# A minibinder at the surface of oligoribonuclease

The binder covers a surface of oligoribonuclease that includes a hydrophobic loop, a tryptophan beside acidic residues, and a basic loop. The starting design is a helical minibinder of 67 residues.

Target sequence: MPAEQNLIWVDLEMTGLVPEEHRVIEIATIVTDSALNELAQGPVLAIHQSDAELSKMDEWNVNTHTGSGLVDRVKSSGLDEGAAVSETLAFLKEWVSAGASPMCGNSICQDRRFMARHMPELEAYFHYRNLDVSTLKILANLWRPDLPRAPKTGTHQALEDIRESIVELRHYREHFIRVN

Starting binder sequence: NREKLEELRLQYLLRKQMMENDVDAILWQAEQDGTGDDPATQAKLQAAKAMFERLAAEIFDKMAALQ

The two are predicted to dock like this:
Amino acid sequence: MPAEQNLIWVDLEMTGLVPEEHRVIEIATIVTDSALNELAQGPVLAIHQSDAELSKMDEWNVNTHTGSGLVDRVKSSGLDEGAAVSETLAFLKEWVSAGASPMCGNSICQDRRFMARHMPELEAYFHYRNLDVSTLKILANLWRPDLPRAPKTGTHQALEDIRESIVELRHYREHFIRVN
Amino acid sequence: NREKLEELRLQYLLRKQMMENDVDAILWQAEQDGTGDDPATQAKLQAAKAMFERLAAEIFDKMAALQ
């Protein structure tokens, strides 16, 4: 039995900022225990999108996703959204019961908007609450502006962005939150 | 169209946040390397700001087109 407090960490890459106009092009997941130890890495999936959908990317998205190689992976991918949901759920079901984990990540409300629109079965697998590391970033900036900067490399690759979010939360646990 | 204007405002805020995240990454790396005063670091910061300014201008053009 997976522990009842295992946490699902997710990051999406998208063609833009508007769920009604843009599409998901990458999904990655990591499962941690409640102490933030990584238990398992989920599949890292590029999701195929048409040239018409990719053409909607603005300058930032084009630069970032071409530079990372994600555009090439998306064009060559054989996975549609449904297949990516199925592979991700198959992984998550081995580690976390349905509805048991909040959606964990950084600025995760934006990811959740996209997931709810385009991947509703996956979105429904999470508890309705979010564990958003950016909330702690906001509080740290307000109450401890002297706090050392959390490590950040800014790679804009889904798996690495998840690991950065976990590291950032550990940083706040160590330097900002009184645990004992 | 009020709904479309509200969505464009959200896009502006999200792009600003993304620029701030990129700036944080540049500053963190410069702190690790001791390169905070280097012209290369300042050029990266300016490039991040300039990218945001171009994206913001596109958003403002879309807002203006709704008038």

All structures and binding outcomes here are computational estimates, not measurements. Each mutant is compared with the baseline, the best design so far. Residues belong to the binder unless identified as the target's.

## The first helix and the target's loops

What does Leu14→Phe do in the first helix?

Result: Predicted binding is weaker. Phenylalanine keeps leucine's contact with target Leu17 and also reaches target Gln110. The ring may be too bulky for this site despite the added contact.

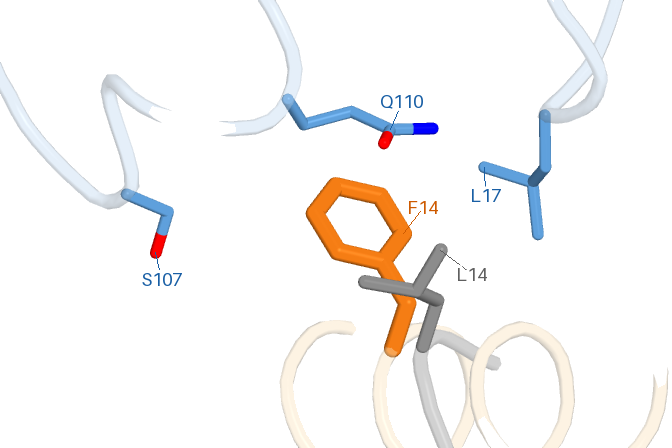
Leu14→Phe near target Leu17, Ser107 and Gln110, with the old side chain gray, the new one orange and target residues blue. The close-ups each come from a single predicted structure, whose polar contacts are dashed; the text goes by what most predictions agree on, which may be fewer bonds.

How do Asp24→Leu, Ala25→Tyr and Leu27→Tyr fare together?

Result: They are predicted to impair binding severely, and the mutant cannot be placed reliably. In the baseline, Asp24 forms salt bridges with target Lys137 and Arg149, while Ala25 and Leu27 lie against the basic loop. Lost charge and added bulk could both contribute.

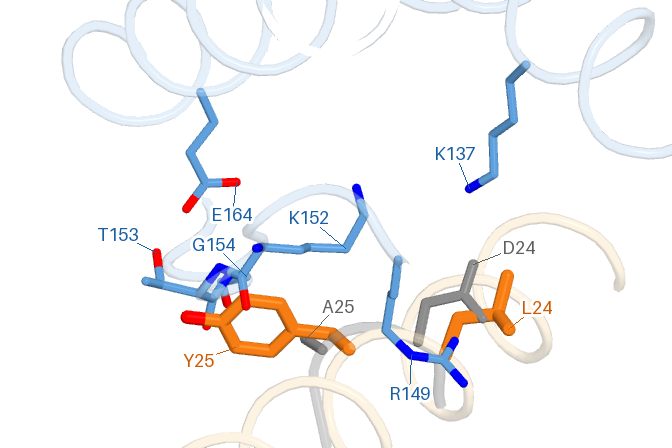
Ala25→Tyr and Asp24→Leu overlaid on the baseline pose, near target Lys137, Arg149, Lys152 and Thr153.

What follows from Gln11→Met with Met18→Ile?

Result: The pair is predicted to be neutral and is not kept. Residue 11 retains target Val18 but loses target Leu17, and residue 18 still meets target Trp60. Glu7 loses its salt bridge to target Arg113, perhaps offset by a new hydrogen bond from Asp22 to target Trp60.

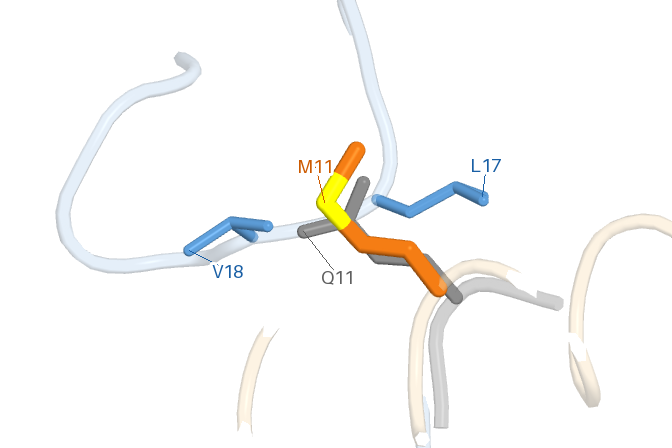
Gln11→Met beside target Leu17 and Val18.

What is the effect of Gln17→Ser, Asp24→Lys and Ala25→Glu?

Result: The predicted effect is strongly negative, with no dependable binding geometry. The baseline's Gln17 hydrogen-bonds to target Ser107, which serine may be too short to reach. Lys24 would put positive charge beside target Lys137 and Arg149, a plausible source of repulsion.

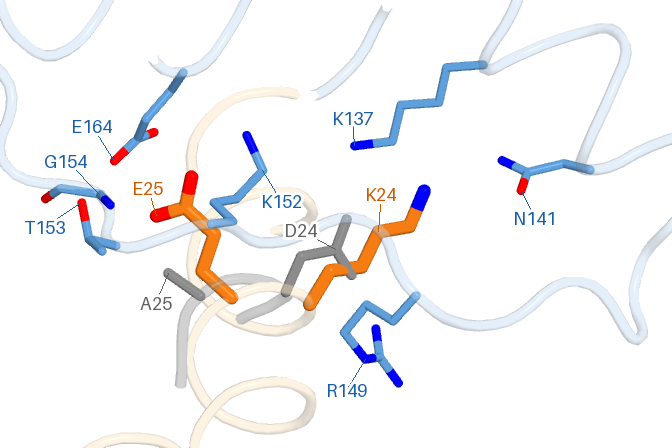
Ala25→Glu and Asp24→Lys overlaid on the baseline pose, near target Lys137, Arg149 and Lys152.

## Both helices and the rim of the interface

How does the complex respond to Asp24→Tyr with Leu55→His?

Result: The pair is predicted to destabilize it. Tyrosine lies against target Arg149 and Lys152 and hydrogen-bonds to the backbone of target Ala150, but forfeits aspartate's salt bridges. On the second helix, residue 55 keeps target Asp58 and loses target Trp60. Either loss could matter.

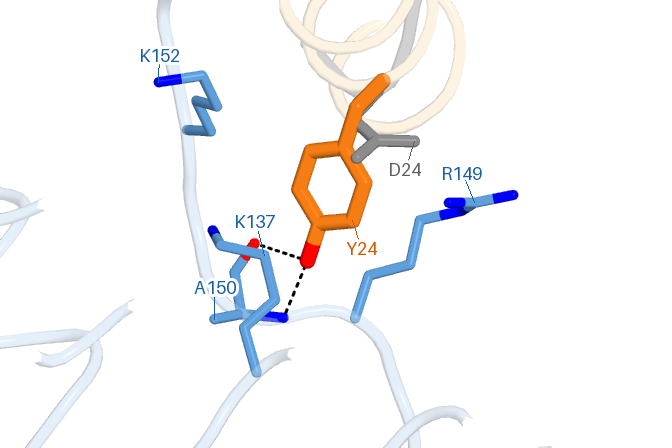
Asp24→Tyr among target Lys137, Arg149, Ala150 and Lys152.

What do Leu13→Phe, Ala50→Asp and Met63→Ile do?

Result: Predicted binding is essentially unchanged, so the baseline stays. None of these positions touches the target consistently before or after, which probably explains the tolerance.

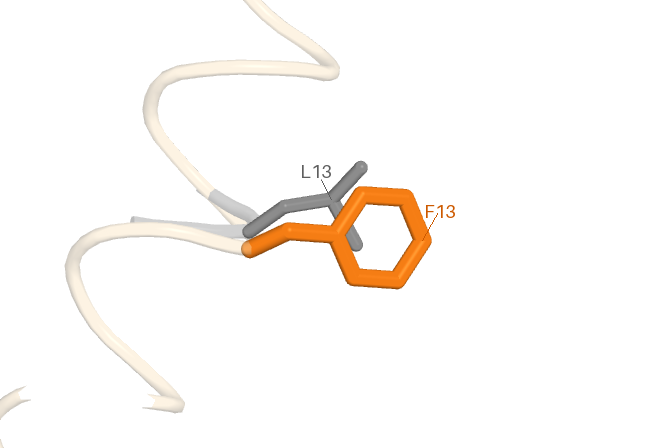
Leu13→Phe, with no target residue close enough to draw.

What happens with Leu10→Val, Asp24→Glu and Arg54→Glu?

Result: The combination is predicted to be highly deleterious, and its placement is uncertain. In the baseline, Leu10 only grazes target Arg113, whereas Arg54 pairs with target Glu59. Reversing that charge may cause repulsion, and the longer Glu24 may fit aspartate's salt bridges poorly.

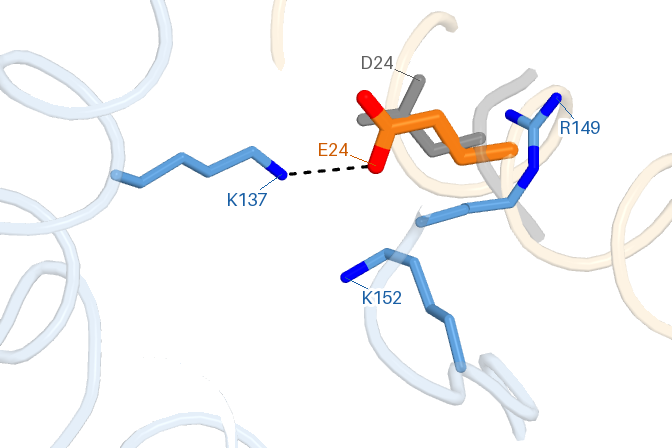
Asp24→Glu near target Lys137, Arg149 and Lys152.

What does Gln29→Pro do late in the first helix?

Result: It is predicted to improve binding and joins the baseline. Glutamine has no steady contact, and proline merely brushes target Lys152. However, Trp28 gains target Thr153, and Asp22 switches its hydrogen bond from target His156 to target Trp60. Proline constrains the backbone, so it may act by repositioning its neighbors.

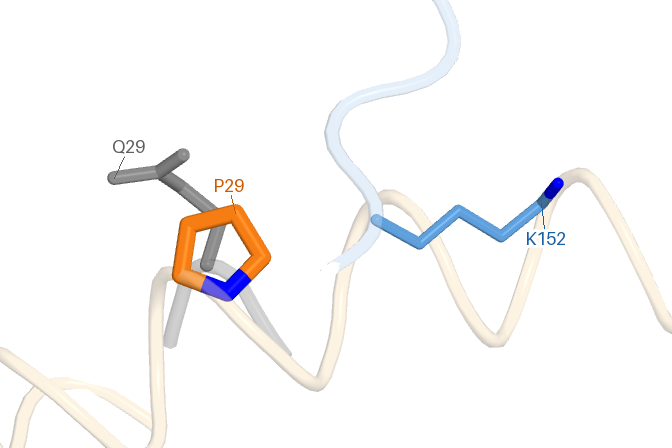
Gln29→Pro beside target Lys152.

How do Met19→Glu and Glu58→Lys fare?

Result: Predicted binding is far weaker, and no trustworthy pose emerges. Neither position has a consistent partner in the baseline, so the contacts do not explain this.

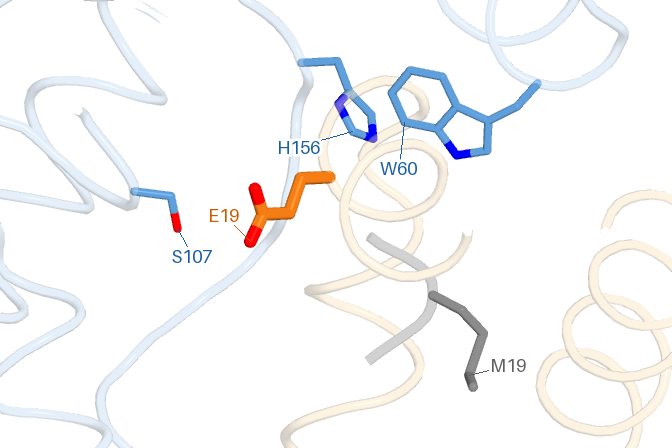
Met19→Glu overlaid on the baseline pose, near target Trp60, Ser107 and His156.

What about Arg9→Tyr with Glu58→Gln?

Result: The predicted effect is positive, and both are carried forward. Neither position contacts the target steadily before or after, though Met18 gains target Leu17. Glu58 lies near target Glu59 in the starting design, so removing its charge might help, but the cause remains unclear.

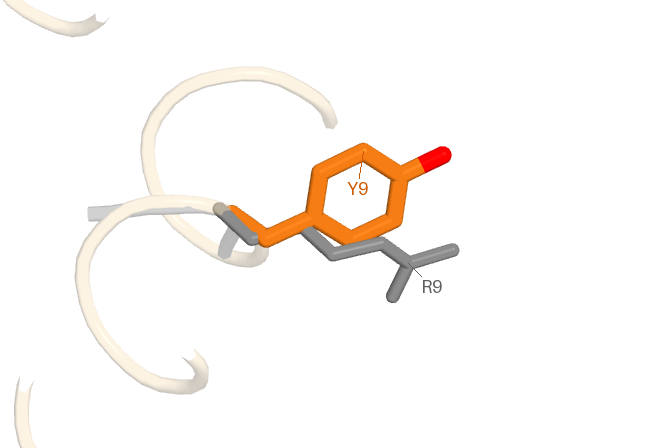
Arg9→Tyr, with no target residue within drawing range.

## Along the binding face of the first helix

What results from Glu7→Lys, Gln11→Leu and Asn21→Asp?

Result: This mutant is predicted to impair binding. Residue 7 loses its salt bridge to target Arg113, residue 11 keeps target Leu17 but not target Val18, and residue 21 loosens against target Lys152. Any of these could contribute.

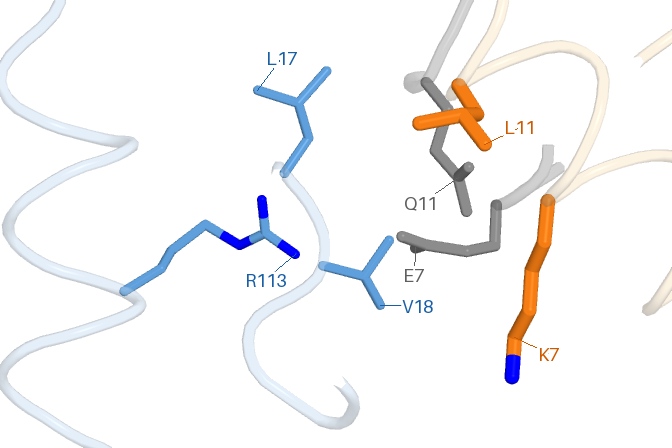
Gln11→Leu and Glu7→Lys near target Leu17, Val18 and Arg113.

How do Arg15→Leu, Met18→Val and Ala25→Tyr affect the complex?

Result: They are predicted to destabilize it greatly. Arg15 rests against target Leu17 and Trp60, pairs with target Asp58 and hydrogen-bonds to target Asn61; leucine only skims target Leu17. Val18 keeps target Trp60 but loses target Leu17. Tyr25 adds contacts, including a hydrogen bond to target Glu164, that apparently cannot compensate.

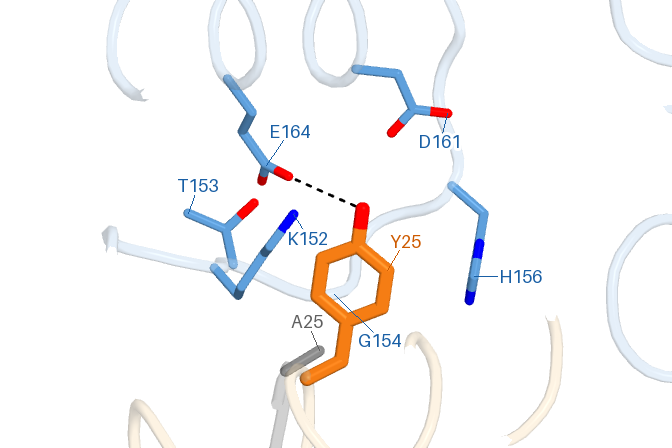
Ala25→Tyr near target Lys152, Thr153, Gly154 and Glu164.

What do Leu14→Ile, Gln17→Glu and Ala50→Asp do together?

Result: The set is predicted to be beneficial and enters the baseline. Ile14 keeps target Leu17 while releasing target Gln110. Glu17 restores the hydrogen bond to target Ser107 that Gln17 no longer makes, perhaps because a carboxylate is a stronger acceptor. Residue 50 still has no steady partner. No single substitution can be credited.

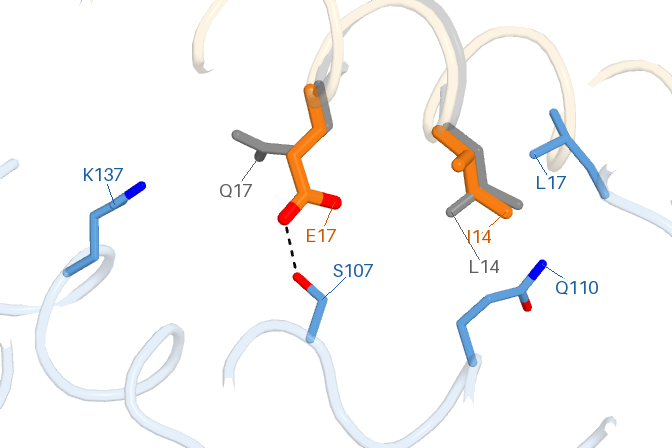
Leu14→Ile and Gln17→Glu near target Leu17, Ser107, Gln110 and Lys137.

What is the effect of Glu7→Ser with Pro29→Ile?

Result: Predicted binding is much weaker. Serine gives up the salt bridge to target Arg113 and most of the contact with target Val18. Ile29 brushes the basic loop as proline does, but may alter the backbone. Elsewhere, Glu17 loses its bond to target Ser107.

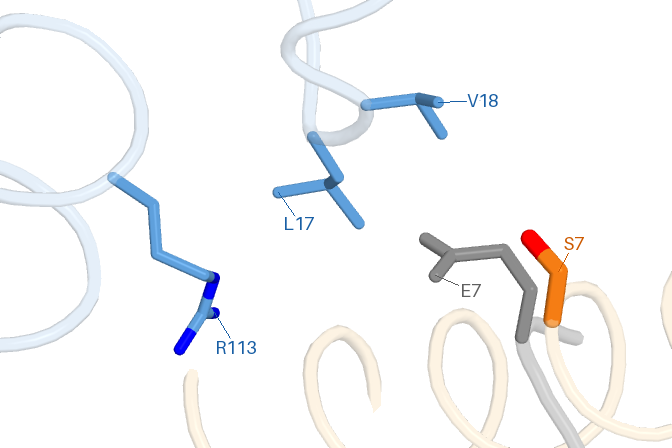
Glu7→Ser near target Leu17, Val18 and Arg113.

How do Leu27→Asp and Pro29→Asp fare?

Result: The predicted effect is sharply negative. Leu27's packing against target Arg149 disappears, as does proline's light contact with the loop. Neither aspartate finds a partner, suggesting that this basic region needs nonpolar contact as well as complementary charge.

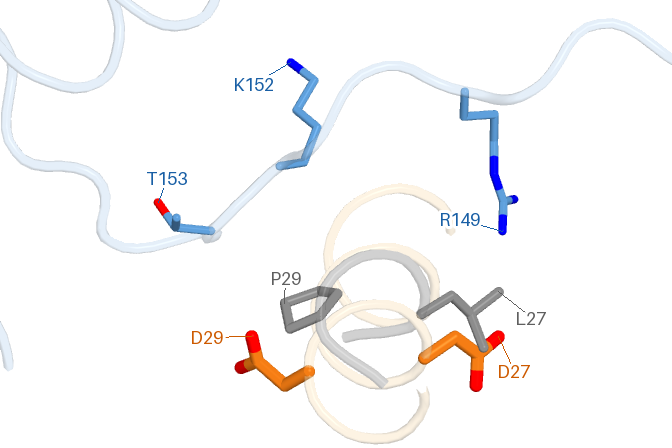
Leu27→Asp and Pro29→Asp near target Arg149, Lys152 and Thr153.

## The tryptophan patch and the basic loop

What does Met51→Asn do in the second helix?

Result: It is predicted to be deleterious. Methionine lies across target Glu59 and Trp60, while the shorter, polar asparagine hardly reaches the ring. The hydrogen bonds from Arg15 to target Asn61 and from Asp22 to target Trp60 also vanish, suggesting that methionine helps seat the whole patch.

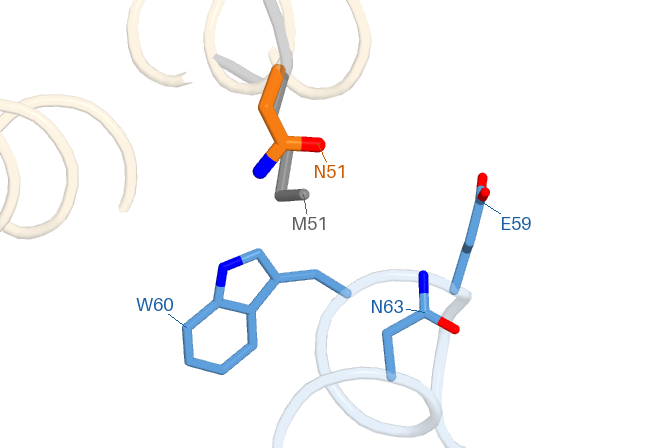
Met51→Asn near target Glu59, Trp60 and Asn63.

What follows from Gln11→Asp, Arg15→Lys and Leu55→Ile?

Result: They are predicted to impair binding greatly. Lysine preserves arginine's contacts with target Leu17 and Asp58 but not target Trp60 or Asn61, so charge alone may be insufficient. Asp11 largely leaves the hydrophobic loop, and residue 55 shifts from target Asp58 to target Trp60.

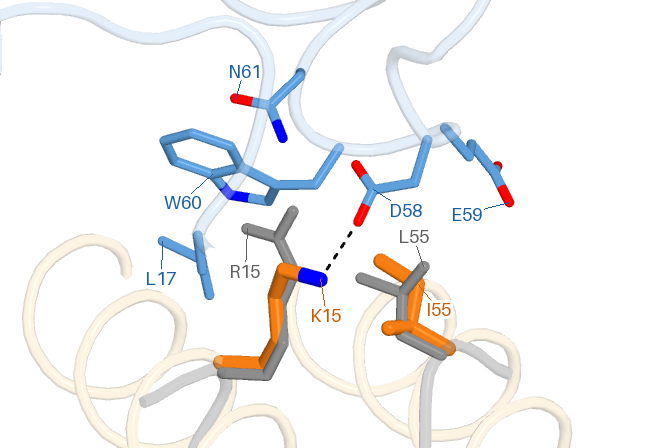
Arg15→Lys and Leu55→Ile near target Leu17, Asp58, Trp60 and Asn61.

What does Ala25→Val do?

Result: Predicted binding is weaker. Valine keeps target Lys152 but trades target Thr153 for target Gly154. Its branched side chain may sit less comfortably against the loop, and it favors a helix less than alanine does.

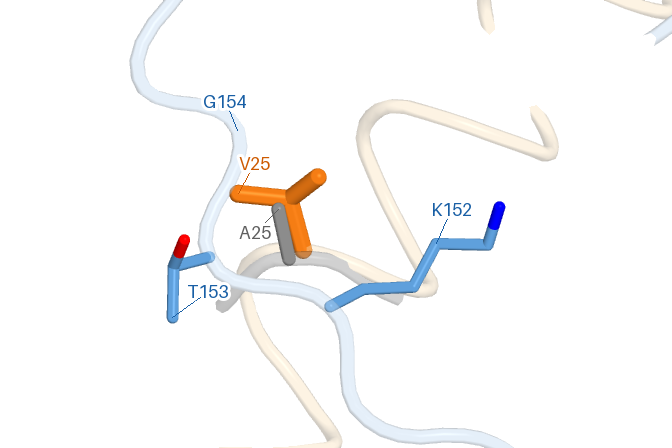
Ala25→Val beside target Lys152, Thr153 and Gly154.

## The whole interface

The best design carries Arg9→Tyr, Leu14→Ile, Gln17→Glu, Gln29→Pro, Ala50→Asp and Glu58→Gln. Its predicted binding is far stronger than the starting design's, and its interface is modelled with confidence.

Final binder sequence: NREKLEELYLQYLIRKEMMENDVDAILWPAEQDGTGDDPATQAKLQAAKDMFERLAAQIFDKMAALQ

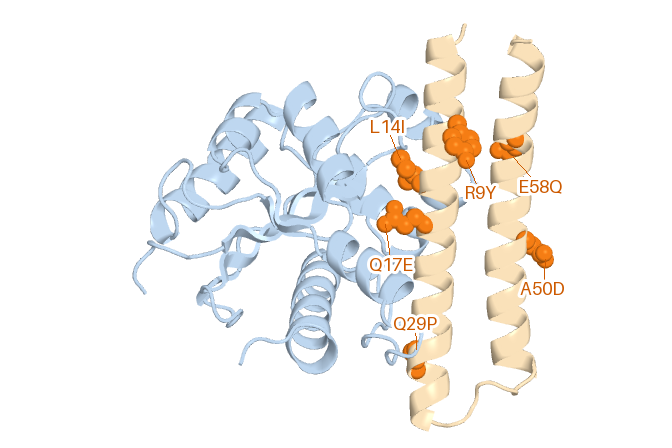
The final complex, with the target pale blue, the binder pale orange and side chains that differ from the start as orange spheres.

Around the hydrophobic loop, the predictions favor Glu7 paired with target Arg113, Gln11 spanning target Leu17 and Val18, and an aliphatic residue at 14. Nearby, they favor a hydrogen-bond acceptor at 17 for target Ser107. Around target Trp60, they favor Met51, a nonpolar residue at 18, and Arg15, which combines packing, charge and hydrogen bonding.

At the basic loop, the favored arrangement has Asp24 and a nonpolar Leu27 against target Arg149, a small Ala25, and Pro29 following Trp28. The predictions argue against an aromatic ring at 14, added bulk at 25 and a short polar residue at 51. They also disfavor removing or reversing the charges at 7, 15, 24 and 54, although that evidence comes only from combined substitutions.